The target was the antirestriction protein of the Staphylococcus intermedius group.

Target sequence: MENKQNENKIQFNLFISDLTEYNAGNLVGKWFDALTEFDAMSTYINTIAGKGNEWFISDSESDLLEVSEFHSIDDIGEMVKVIKKATFDSFVATKIKGEYENADIIKCVENNRVLILDCDVSAFEALGYYEVETSYFEEIRLDNEFISSYFDFESLGRDLLWSGEYTHIGRDDEHNHIFIINF

Starting minibinder: MPKKRKFDESNPEFRRLLAEALDLKAEIEAAAEKRAANGGDSPADTAELRELVQQLSRTFRAMTRFYVKDD

Modelled complex:
Amino acid sequence: MENKQNENKIQFNLFISDLTEYNAGNLVGKWFDALTEFDAMSTYINTIAGKGNEWFISDSESDLLEVSEFHSIDDIGEMVKVIKKATFDSFVATKIKGEYENADIIKCVENNRVLILDCDVSAFEALGYYEVETSYFEEIRLDNEFISSYFDFESLGRDLLWSGEYTHIGRDDEHNHIFIINF
Amino acid sequence: MPKKRKFDESNPEFRRLLAEALDLKAEIEAAAEKRAANGGDSPADTAELRELVQQLSRTFRAMTRFYVKDD
């Protein structure tokens, strides 16, 4: 049961390679978890540079953001900050990565635009209910649950998706709906 | 918390829809009181209430056309 516990964490693992050795035919490099081992990774990179060699990222396990072979230490540091702000798991991260480029993902995380809603109802109904619950105008909101049960949440949610106010990108591994809020 | 959407509140059509929504809310409250006063079991009172809430749904849906886009 617990043996899969931390597997849902967003992964950001980088293989840091000595490029000069690579061009000479030698595989010299090391894996780092950039989220927890950033300082050790930076020190390793500086050791390569201290030999007069160049370095690059030759492989990665990155759930949320696309990794370039030539991202700088500063680039990686900024990506780490974004990943640490994410409130969702690796499954959701992978779905977002499949739909968006890095620049859009970064804005999405920084502005809290990822919305995960209950799987008991259709995507339309879930979104409609969410919109009414977060309505700007309290004075038109219905407070009685019996009365509000007649409100057509599904049509509201459908309108919001079809008009582009939200994008539905699928379900998570618990079958909750994943939306992106388009401001 | 996601940033809340804002309406274009200066738009005359939005103002008309908001006024309609407020009127419908008052009618719904009155219909709910009537239903309760009649024992809460009247099919006709329930149908009246349901229709009014569905009208409010349509009004709210129309209002969402007036969301202001952020930069």

All structures were computer models, and the effects on binding were predicted by evaluating their interfaces, not measured.

## Candidate 1

As far as binding the target went, K3->Y/R50->K was predicted to be beneficial. In the binder's N-terminal loop, K3 had rested against the target's F183. The tyrosine lay along R113 and I181 instead, and its backbone hydrogen-bonded to that of the target's N112. On the binder's second helix, K50 kept the arginine's contact with target Y150. The reseated loop seemed the likelier source of the gain, though neither change was tried alone. This design became the parent.

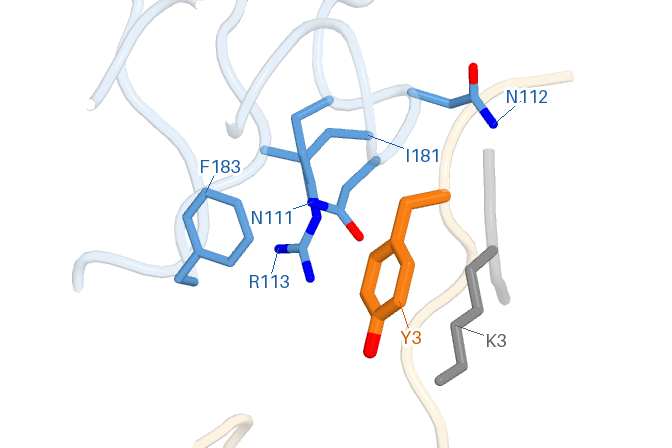
K3->Y near target N112, R113, I181 and F183, with the old side chain gray, the new one orange and target residues blue. Here and below, any dashes link polar atoms that lie close in one sampled model; the text follows the consensus of the predictions, so the two can differ.

## Candidate 2

With A32->S/S57->Y applied to the parent, predicted binding went down sharply. S32, on the first helix, only grazed the target's I147. On the second helix, S57 had sat against target F151 and D152, hydrogen-bonding to the D152 backbone. Tyrosine reached further, to S155 and L156, but gave up that bond, suggesting that a small polar residue fitted better than a large ring. The parent stayed.

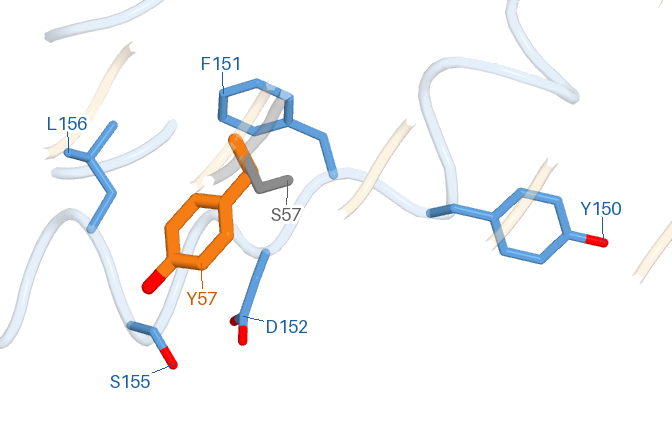
S57->Y beside target F151, D152, S155 and L156.

## Candidate 3

When it came to T46->V/K50->I, modelled binding stayed about where it was. T46 had skimmed the target's Y150, whereas valine leaned on F146, and I50 took over the lysine's contact with Y150. Making this stretch of the second helix greasier brought no evident benefit, and neither change was kept.

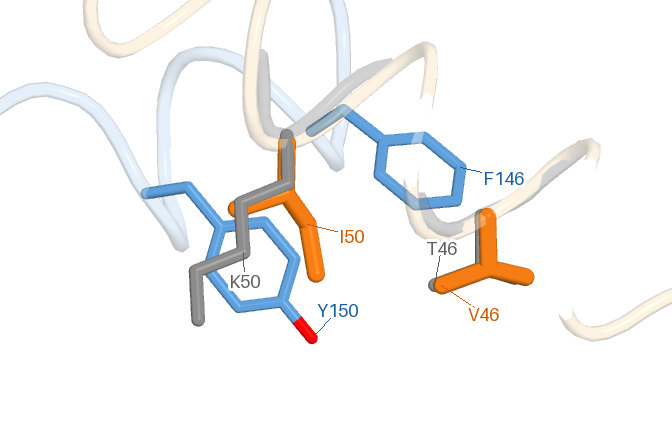
T46->V/K50->I with target F146 and Y150.

## Candidate 4

For predicted binding, K25->L was beneficial. The lysine, on the first helix, had lain against the target's I140 and hydrogen-bonded to the backbone of E139. Leucine lost the bond but nestled against both residues, while binder Q54 picked up a hydrogen bond to the backbone of target Y150. A compact hydrophobic side chain probably covered this loop better than a flexible, charged one that is costly to strip of water. This became the new parent.

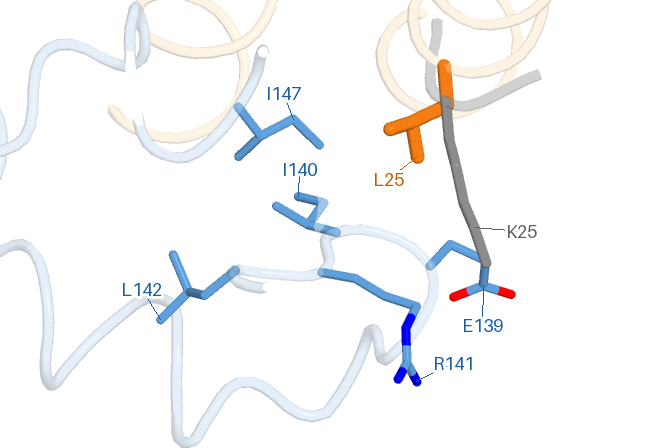
K25->L next to target E139, I140, R141 and L142.

## Candidate 5

With Y3->H/D71->E in place, computed binding stayed essentially flat. Histidine preserved the backbone bond to the target's N112 and the contacts with R113 and I181, so a smaller ring apparently served as well. Neither acid at the binder's C-terminus engaged the target consistently. The parent was unchanged.

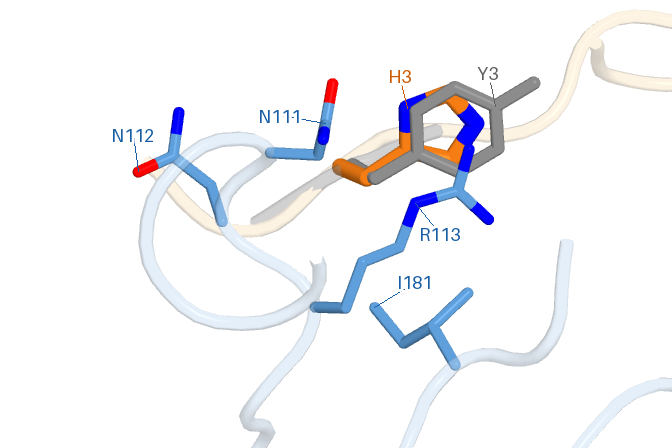
Y3->H alongside target N112, R113 and I181.

## Candidate 6

As for F14->L/R61->P, predicted binding got much worse. On the first helix, F14 had met the target's F137, a contact leucine did not maintain. R61 had stretched over target S155 and L156 to form a salt bridge with D159, and proline retained only L156. Proline also lacks the amide hydrogen that a helix needs, so it may have distorted the second helix. Both changes were dropped.

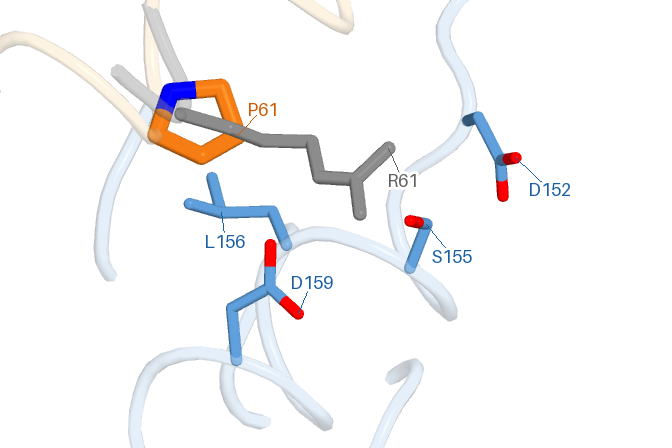
R61->P facing target S155, L156 and D159.

## Candidate 7

At the modelled interface, V53->A/Q54->D was detrimental. From the second helix, V53 had fitted among the target's aromatic F146, Y150 and F151, but alanine reached only Y150. Aspartate lost the glutamine's hydrogen bond to the Y150 backbone. An underfilled hydrophobic patch was a plausible cause, though a new negative charge near target D152 could also have hurt. The parent stood.

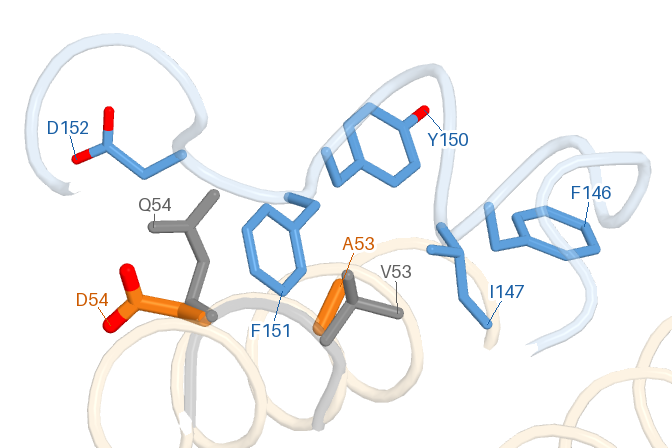
V53->A/Q54->D with target F146, Y150, F151 and D152.

## Candidate 8

When P2->L/S57->F was applied, predicted binding went down. Near the N-terminus, leucine added the target's Y130 and I181 to the proline's contact with L115. F57, like the earlier tyrosine, spread onto target S155 and L156 and forfeited the bond to the D152 backbone. That shared loss cast suspicion on a ring at 57, although each ring came with another change. The pair was discarded.

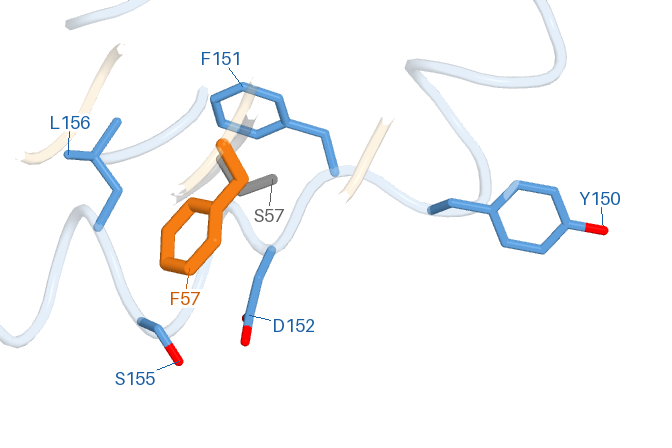
S57->F against target F151, D152, S155 and L156.

## Candidate 9

Turning to L56->R/Y67->F, computed binding got worse. L56, on the second helix, had been seated against the target's I140 and F151, nonpolar partners that the charged arginine merely brushed. In the C-terminal loop, removing the hydroxyl of Y67 cost the hydrogen bond to target E131, and the ring lay by L160 and E165. Either loss might have mattered, and the parent was retained.

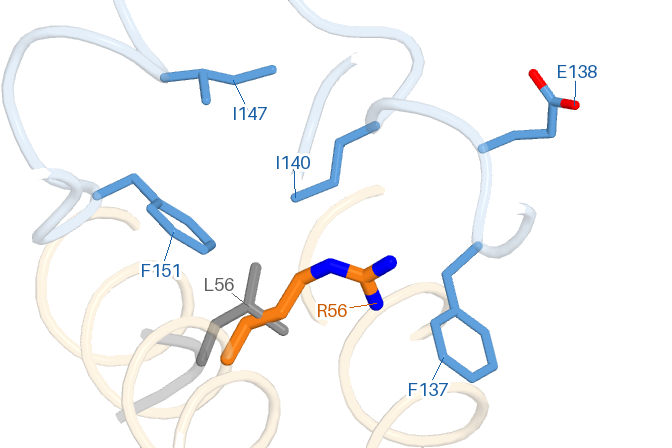
L56->R near target I140 and F151.

## Candidate 10

As far as predicted binding went, M1->E was roughly neutral. Methionine and glutamate alike had only a glancing contact with the target's N112, so the binder's first residue seemed to contribute little. The change was not adopted.

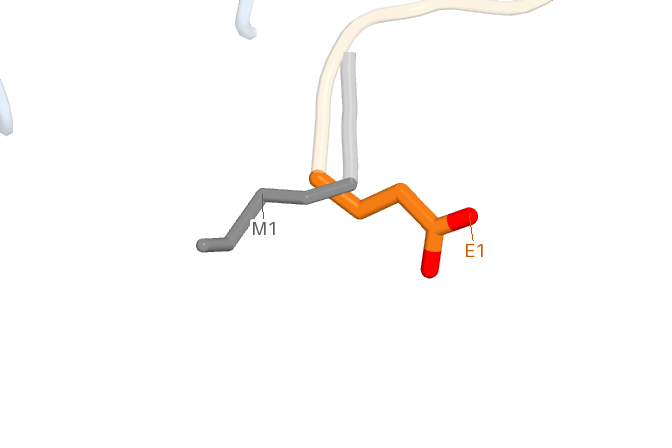
M1->E, with no target residue close enough to be drawn.

## Candidate 11

With T46->I/R61->H introduced, modelled binding went down. I46 remained as peripheral to the target's Y150 as threonine had been. H61 still touched target L156, but it lost S155 and exchanged the D159 salt bridge for a hydrogen bond. Binder T64 also slipped off target L160. The short, rigid ring may have fitted this target helix less well, and the parent stayed.

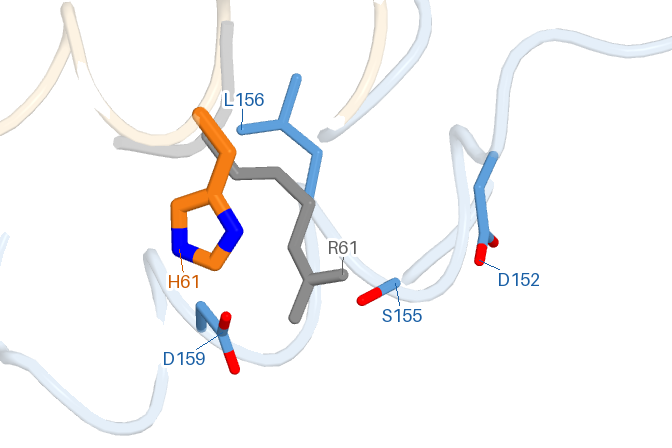
R61->H opposite target S155, L156 and D159.

## Candidate 12

When it came to K50->T, predicted binding hardly moved. Threonine met the target's Y150 as arginine, lysine and isoleucine had, suggesting that this contact demanded no particular charge or length. The parent kept its lysine.

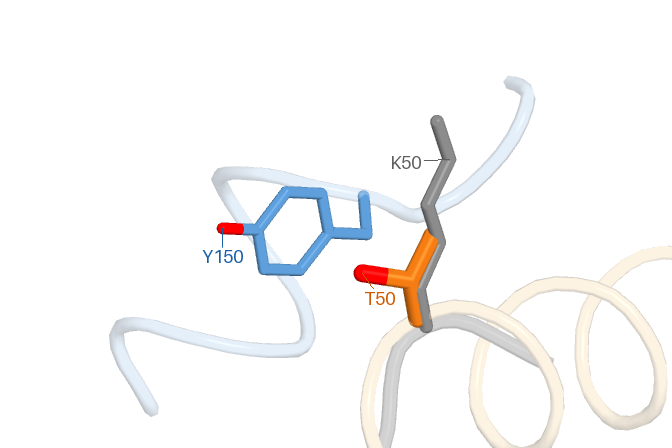
K50->T beside target Y150.

## Candidate 13

For computed binding, K50->Q/Q54->R was about neutral. Glutamine at 50 also rested on the target's Y150, while R54 lost the hydrogen bond to its backbone and made only slight contact. That bond therefore looked dispensable, which pointed to V53->A or the added acid as the problem in candidate 7. Neither change was carried forward.

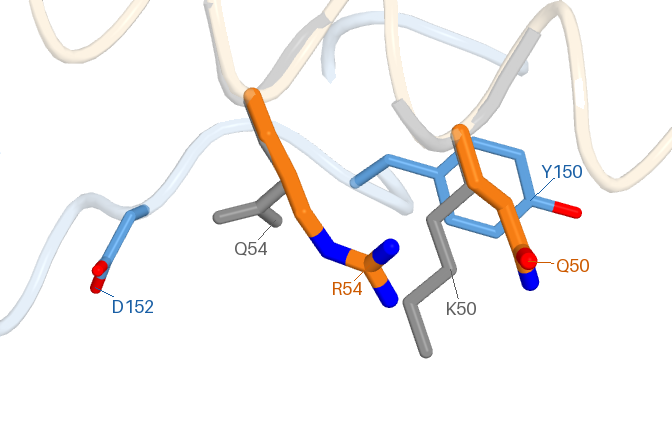
K50->Q/Q54->R near target Y150 and D152.

## Candidate 14

With L49->E/R61->I applied, predicted binding stayed about flat. E49, on the second helix, kept the leucine's contact with the target's F146. I61 could form no salt bridge, yet it lay against target S155, L156 and D159. Since proline and histidine had both lost S155, covering this surface may have mattered more than pairing charges, although no change at 61 was isolated. The parent remained.

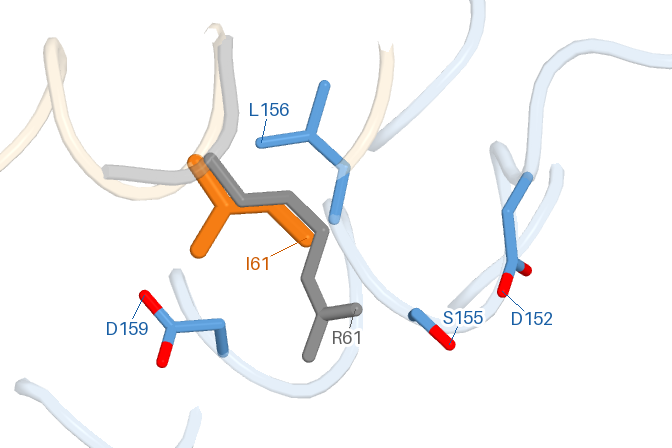
R61->I with target S155, L156 and D159.

## Candidate 15

As for D70->N/D71->E, modelled binding stayed much as it was. D70 had only flirted with the target's R113 and F183, and neither new residue found a lasting partner. The binder's tail seemed to bear little load, and both changes were left behind.

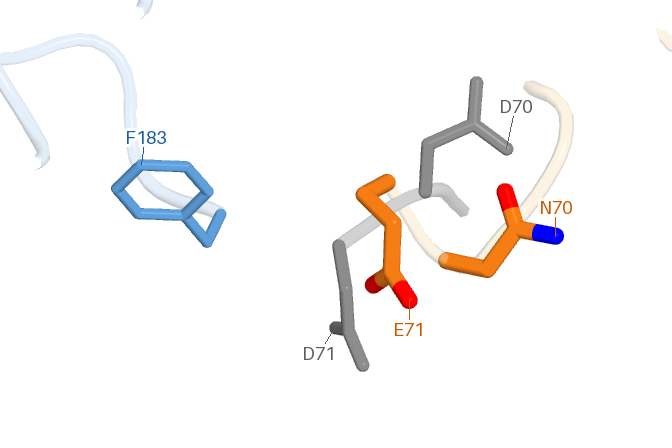
D70->N/D71->E near target F183.

## Candidate 16

In terms of predicted binding, L18->R/D71->N was beneficial. On the first helix, arginine kept the leucine's contact with the target's F137 and added a salt bridge to E139, a natural use for a long aliphatic stem with a charged tip. N71, like the aspartate, had no stable partner. The arginine was the likelier contributor, though shedding a negative charge near an acidic target could also have helped. Both changes were kept.

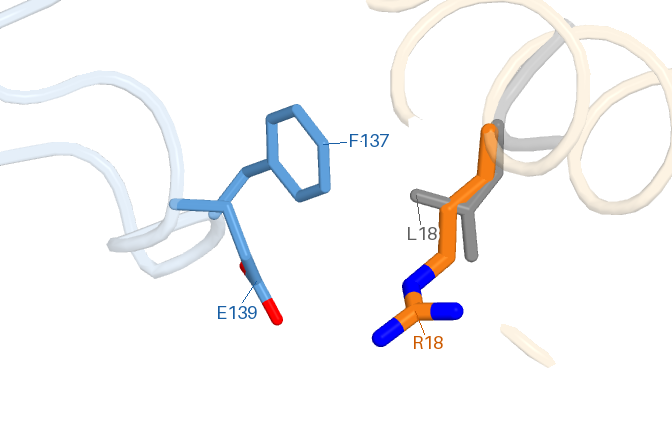
L18->R beside target F137 and E139.

## The final design

Candidate 16 was the best overall. It carried K3->Y/L18->R/K25->L/R50->K/D71->N and was predicted to bind far better than the starting design, with a confidently modelled interface.

Final sequence: MPYKRKFDESNPEFRRLRAEALDLLAEIEAAAEKRAANGGDSPADTAELKELVQQLSRTFRAMTRFYVKDN

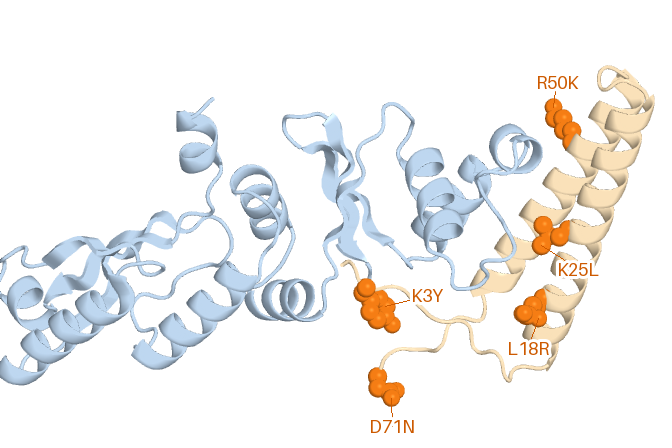
The final complex, with the target pale blue, the binder pale orange and side chains that differ from the start as orange spheres.

## What the predictions favored

The models favored a hydrophobic core on the binder's second helix: V53 among the target's F146, Y150 and F151, L56 against I140, and F60, never varied, among V132, F137, I140, F151 and L156. Beside these, they favored a small hydrogen-bonding residue at 57 for the target's D152 backbone, and arginine or isoleucine at 61 across S155, L156 and D159.

On the first helix, the preference was for leucine at 25 and probably arginine at 18, facing the target's loop from F137 to I140. At the binder's ends, the best design had a ring at 3 against target R113 and I181, R5 paired with E165, and Y67 bonded to E131. Positions 1, 50, 70 and 71 looked tolerant.

The changes to avoid, all inferred from paired substitutions, were rings at 57, proline or histidine at 61, a smaller residue at 53 and a charge at 56. The accompanying losses of F14 and the Y67 hydroxyl also remained suspect.